User: How can a small protein grip a patch where prolines and small nonpolar side chains, which offer little to hold, sit beside charged groups that favor water? The target is an ACT domain-containing protein from Alphaproteobacteria.

Target sequence: MSAASENRQKPGAMFSGLSPELRPEAYVFCTTPSASPVGDRIGRAIAIFREDEGLTLVLRVEDAVEYGFDTSLPMARIVLNVFSALNGVGLTAAVAAALAEANIPCNVIAAYHHDHLFVPAHLGPQALALLVALQQQAEGEG

Starting 72-residue minibinder: DEEEEEEESRAAVAALYAAQGVRIRSLEVEREDDGRLLNVVDFELDDSRFRMSLFLKDDGSAVPVDVEVERN

In silico complex, binder last:
Amino acid sequence: MSAASENRQKPGAMFSGLSPELRPEAYVFCTTPSASPVGDRIGRAIAIFREDEGLTLVLRVEDAVEYGFDTSLPMARIVLNVFSALNGVGLTAAVAAALAEANIPCNVIAAYHHDHLFVPAHLGPQALALLVALQQQAEGEG
Amino acid sequence: DEEEEEEESRAAVAALYAAQGVRIRSLEVEREDDGRLLNVVDFELDDSRFRMSLFLKDDGSAVPVDVEVERN
């Protein structure tokens, strides 16, 4: 077995290098019919997903208010700035499980460069603290 | 000036933590040797006390560098 194939991770080891970052904005997950005129709204959305029921748009709360969307469930966004070599198959599941164990609901958008976590806005600081603690533990137990 | 920059940093961090269920106990701002402002936030949530050290990026993102947790 070569040194390159020794990247076997213990349960907590995948949190090493996680590097979570809390965005200052609040977001909402919105829906609109596919036939709606969404032009400018597409340019403002940070994520778009086409469903059979319509378009899902992830918008900053202020944009969602301007466009008349429901803003009753604001979410904070945490970006995971991991090194690409450490962003393995199990990382998203491990993060979601850790947040769930702390009773923090989480939506994950696994984008091309990074995973983005969306948690209820009032739990953003707690979620950030949890992820940092997990990273510190993984890096200190090395 | 430096005093205004520190107050803007403090206000921005306070706004990030102004969510329901989070109570800020203290918020200190210290300037590091490289000119960045280190924010040390002491807060409570769900019977736990947290002390988090973080930097703010120009876009307002919080980048933590340390956290301590004390249980009651």

Expert: It generally needs a close nonpolar fit, with partners for any polar groups it covers. Structures and outcomes here are all computed, without experimental confirmation. Each variant changes the template, the best binder so far, and is compared with it.

User: What does Phe43→Trp do, in the binder's second strand?

Expert: Phe43 has no dependable contacts, since the starting binder cannot be placed reliably. Predicted affinity increases greatly, and this variant becomes the template. Trp43 rests on target Pro125 and Ala129, its broad ring probably covering their small side chains well.

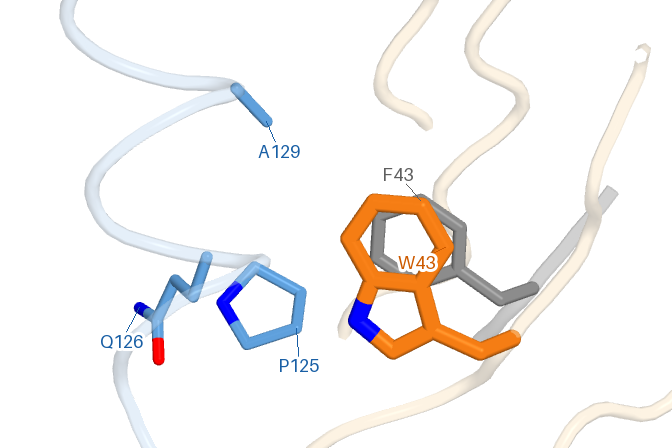
Phe43→Trp near target Pro125, Gln126 and Ala129, with the old side chain gray, the new orange and target residues blue. Each close-up shows one of several predicted models, with close polar atoms joined by dashes; the text follows the consensus of the predictions, so the two can differ.

User: And Lys57→Tyr, in the third strand?

Expert: Lys57 lies against target Glu21 and forms a salt bridge with it. The variant underperforms badly in silico. Tyrosine only grazes Glu21, and losing the charge pair is the likely cost.

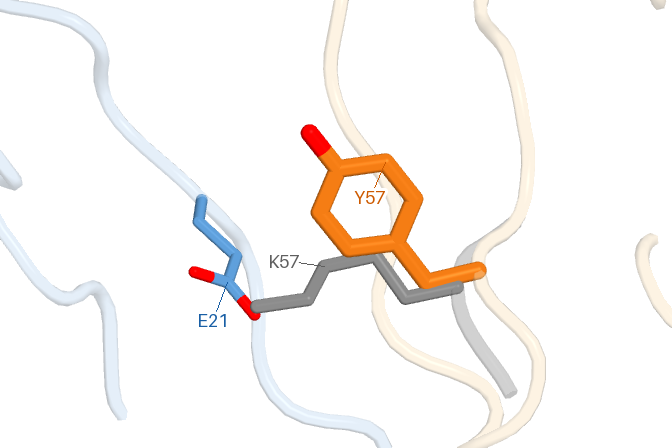
Lys57→Tyr beside target Glu21.

User: What about Val22→Leu with Ser61→Ala?

Expert: Val22, in a loop, touches target His122 and Pro125, while Ser61, in the fourth strand, hydrogen-bonds to target Glu21 and Arg23. Predicted affinity decreases. Leucine loses His122, and alanine touches Ser61's partners without hydrogen bonding. Either could contribute.

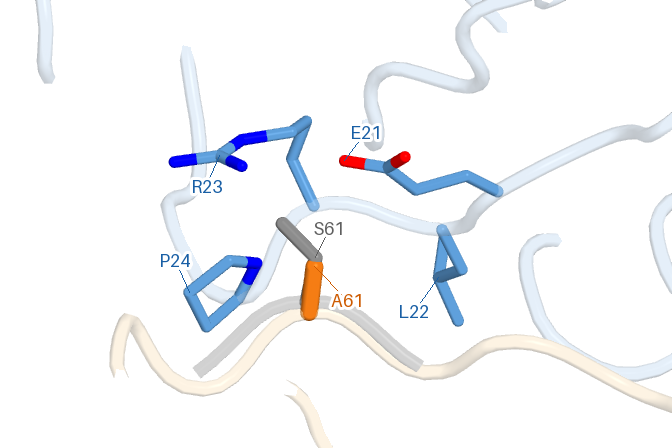
Ser61→Ala near target Glu21, Leu22, Arg23 and Pro24.

User: How does Leu45→Val fare?

Expert: Leu45, in the second strand, leans on target Gln126. Predicted affinity is essentially unchanged, so the template stays. Valine reaches Gln126 too, suggesting that the extra length is dispensable.

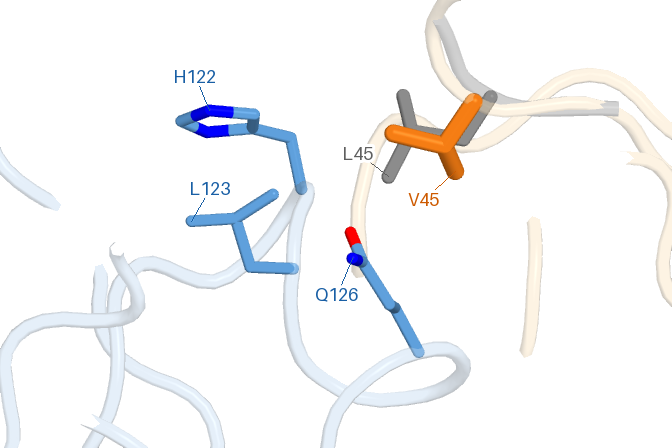
Leu45→Val near target His122, Leu123 and Gln126.

User: What if Gln20→Ile accompanies Ser61→Met?

Expert: Gln20, in the first helix, contacts target Ala76, Ala121 and Pro125, and its backbone hydrogen-bonds to that of His122. Ser61 bonds to target Glu21 and Arg23. Predicted affinity decreases sharply. Both replacements still touch the target, but those hydrogen bonds and the Ala76 contact disappear. Added nonpolar bulk apparently cannot compensate, though neither change can be singled out.

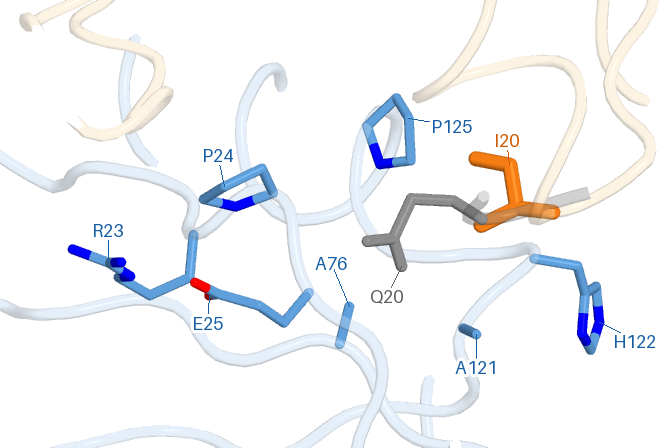
Gln20→Ile among target Pro24, Ala76, Ala121, His122 and Pro125.

User: And Tyr17→Phe, in the same helix?

Expert: Tyr17 sits against target Pro125. In silico, the variant is level with the template, which stays. Phenylalanine keeps the contact, so the ring probably matters more than the hydroxyl.

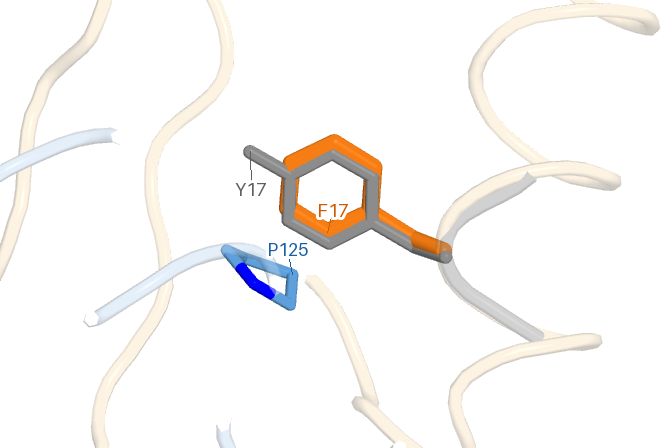
Tyr17→Phe beside target Pro125.

User: What happens with Leu45→Glu plus Lys57→Tyr?

Expert: Leu45 meets target Gln126, and Lys57 pairs with target Glu21. The combination underperforms in silico. Glutamate still touches Gln126, but tyrosine has no lasting contact. Since Lys57→Tyr alone is so costly, the missing salt bridge could explain this without any harm from glutamate.

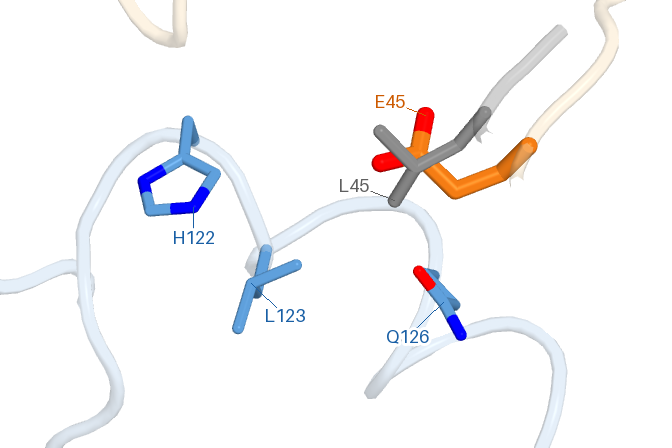
Leu45→Glu near target His122, Leu123 and Gln126.

User: What does Trp43→Val do?

Expert: Trp43 spans target Pro125 and Ala129. A large decrease in predicted affinity follows, and the binder again lacks a reliable placement. With phenylalanine also falling short, this position seems to need tryptophan's breadth.

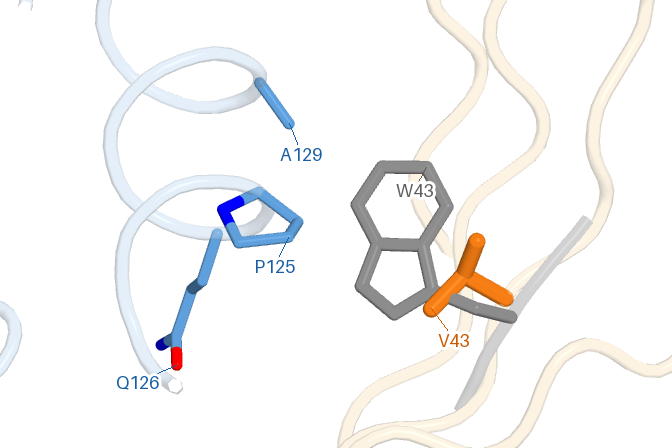
Trp43→Val near target Pro125, Gln126 and Ala129.

User: And Phe50→Leu, in the third strand?

Expert: Phe50 covers target Gln126 and Ala129. Here predicted affinity decreases. Leucine merely brushes Ala129, presumably lacking the ring's reach across the target helix.

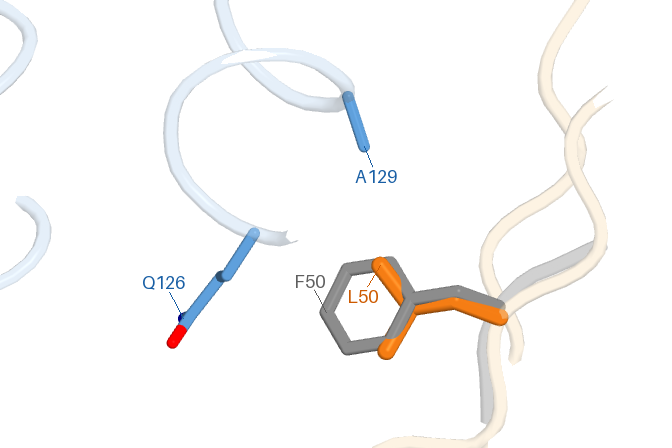
Phe50→Leu beside target Gln126 and Ala129.

User: What about Val22→Leu by itself?

Expert: The binder's Val22 nestles against target His122 and Pro125. This variant underperforms by a wide margin in silico. Leucine keeps only Pro125, and binder Gln20 loses target Ala76, so the longer side chain may displace its neighbors. The contacts do not explain why the loss is milder alongside Ser61→Ala.

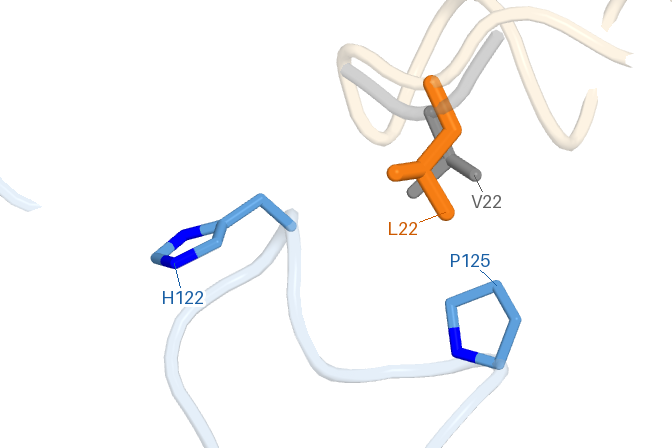
Val22→Leu beside target His122 and Pro125.

User: How does Val69→Ile fare, in the fourth strand?

Expert: Val69 makes no consistent contact with the target. The variant outperforms the template in silico and replaces it, carrying Trp43 along. Isoleucine reaches target Ala129, its extra carbon plausibly closing a gap.

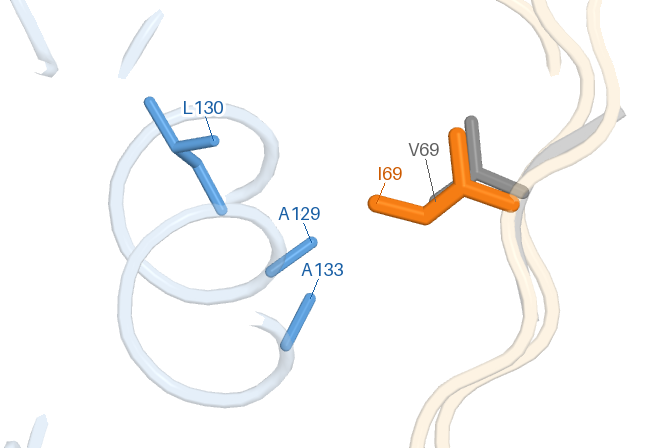
Val69→Ile near target Ala129, Leu130 and Ala133.

User: And Asp59→Tyr?

Expert: Asp59, in a loop, forms a salt bridge with target Arg23 but also lies near the like-charged Glu21. Predicted affinity decreases. Tyrosine only skims target Arg23 and Pro24, suggesting that the bridge is worth more than relief from the repulsion.

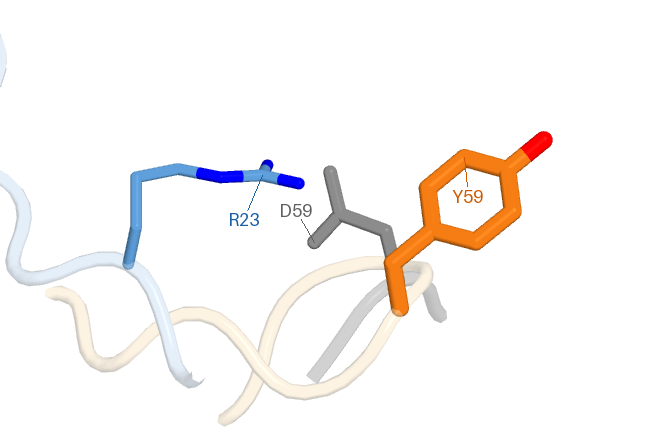
Asp59→Tyr beside target Arg23.

User: What does Leu45→Ile do?

Expert: Leu45 rests on target Gln126. No real difference in predicted affinity emerges, and leucine stays. Isoleucine holds the same contact, as valine does, so exact shape seems unimportant here.

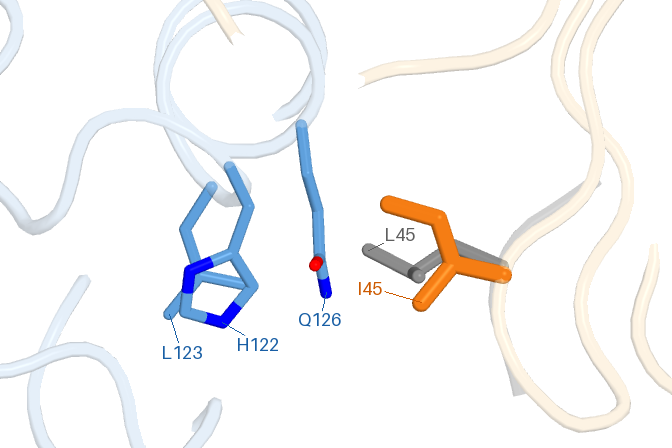
Leu45→Ile near target His122, Leu123 and Gln126.

User: What about Val67→Tyr, in the fourth strand?

Expert: Val67 fits against target Ala129, Val132 and Ala133. In silico, the variant underperforms. Tyrosine keeps those partners, but binder Trp43 and Phe50 lose Ala129, and binder Asp66 loses its hydrogen bond to target Gln136. The ring may wedge the surfaces apart.

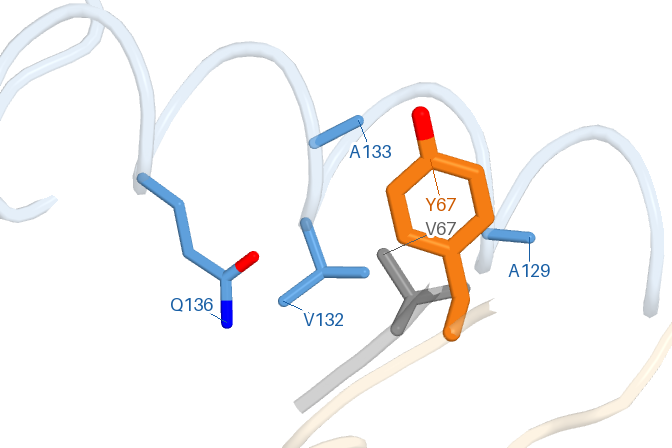
Val67→Tyr near target Ala129, Val132, Ala133 and Gln136.

User: And Tyr17→Asn together with Asp59→Pro?

Expert: Tyr17 touches target Pro125, and Asp59 pairs with target Arg23. Predicted affinity decreases steeply, leaving no trustworthy binding arrangement. Losing the ring, losing the charge or constraining the loop with proline could each contribute.

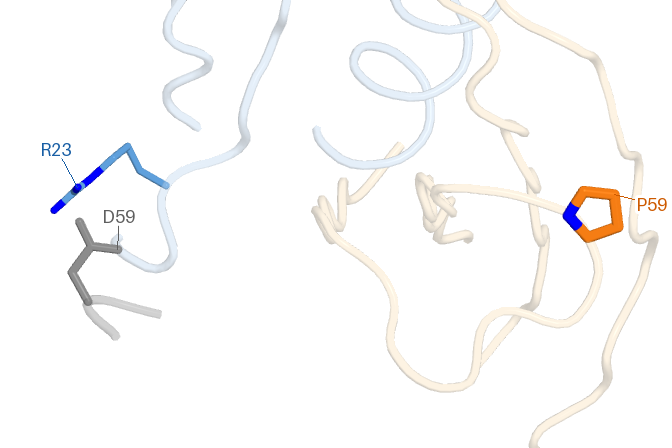
Asp59→Pro near target Arg23, with the variant superimposed on the template's pose.

User: What happens with Gln20→His and Asp66→Ser?

Expert: Gln20 contacts target Ala76, Ala121 and Pro125 and bonds to the His122 backbone. Asp66, in the fourth strand, hydrogen-bonds to target Gln136. Predicted affinity increases greatly, and both changes enter the template. Histidine keeps Ala76, Ala121 and the backbone bond, trading Pro125 for target Leu22 and Pro24. Serine scarcely touches target Val132 and Gln136, while the backbone of binder Val67 now bonds to Gln136. Either a better-fitting ring or a better-seated strand could be responsible, as neither change appears alone.

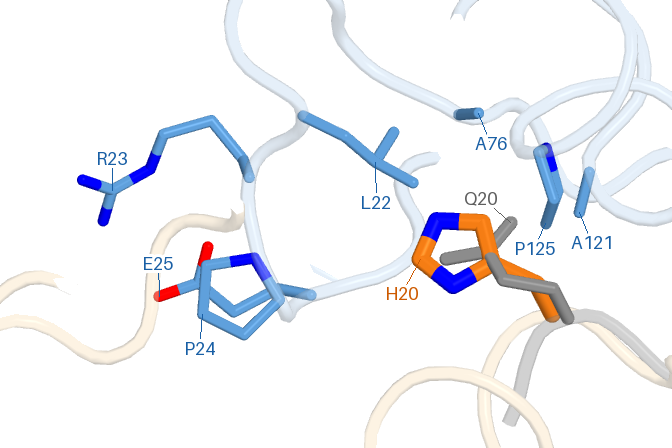
Gln20→His among target Leu22, Pro24, Ala76, Ala121 and Pro125.

User: And Val67→Ala?

Expert: Val67 touches target Ala129, Val132 and Ala133, with that backbone bond to Gln136. The variant roughly matches the template in silico, and valine stays. Alanine keeps Ala129 and the bond, although binder Leu45 and Phe50 each lose a contact. The position apparently tolerates shrinking better than enlargement.

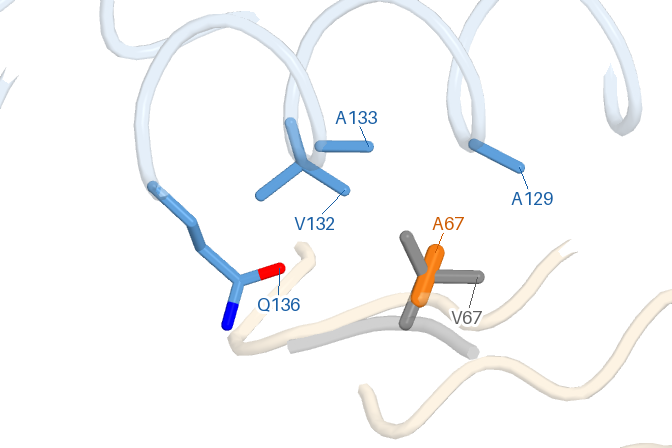
Val67→Ala near target Ala129, Val132, Ala133 and Gln136.

User: Which design comes out best?

Expert: The one carrying Phe43→Trp, Val69→Ile, Gln20→His and Asp66→Ser. It far outperforms the start in silico and has a confidently modelled interface.

Its sequence: DEEEEEEESRAAVAALYAAHGVRIRSLEVEREDDGRLLNVVDWELDDSRFRMSLFLKDDGSAVPVSVEIERN

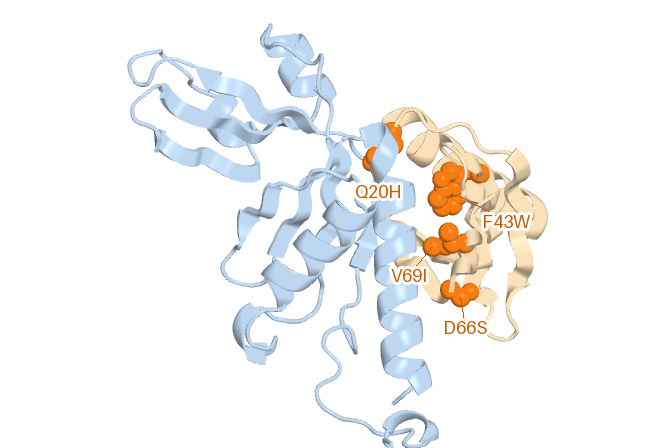
The whole final complex, with the target pale blue, the binder pale orange and side chains differing from the start as orange spheres.

User: So what does this target want from a binder?

Expert: The predictions favor broad rings over the target helix bearing Pro125 and Ala129: Trp43, Phe50 and probably an aromatic residue at 17. Nearby, they favor compact Val22 and a small side chain at 67, while 45 accepts leucine, valine or isoleucine. Isoleucine is preferred to valine at 69, though its Ala129 contact does not persist in the final model.

At the charged edge, they favor Lys57 opposite target Glu21 and Asp59 opposite target Arg23, with Ser61 possibly helping through hydrogen bonding. His20, beside target Pro24 and Ala76, and Ser66, near target Gln136, are supported only as a pair.

The changes to avoid, on this computed evidence, are shrinking the rings at 43 and 50, adding bulk at 22 or 67, and giving up either salt bridge.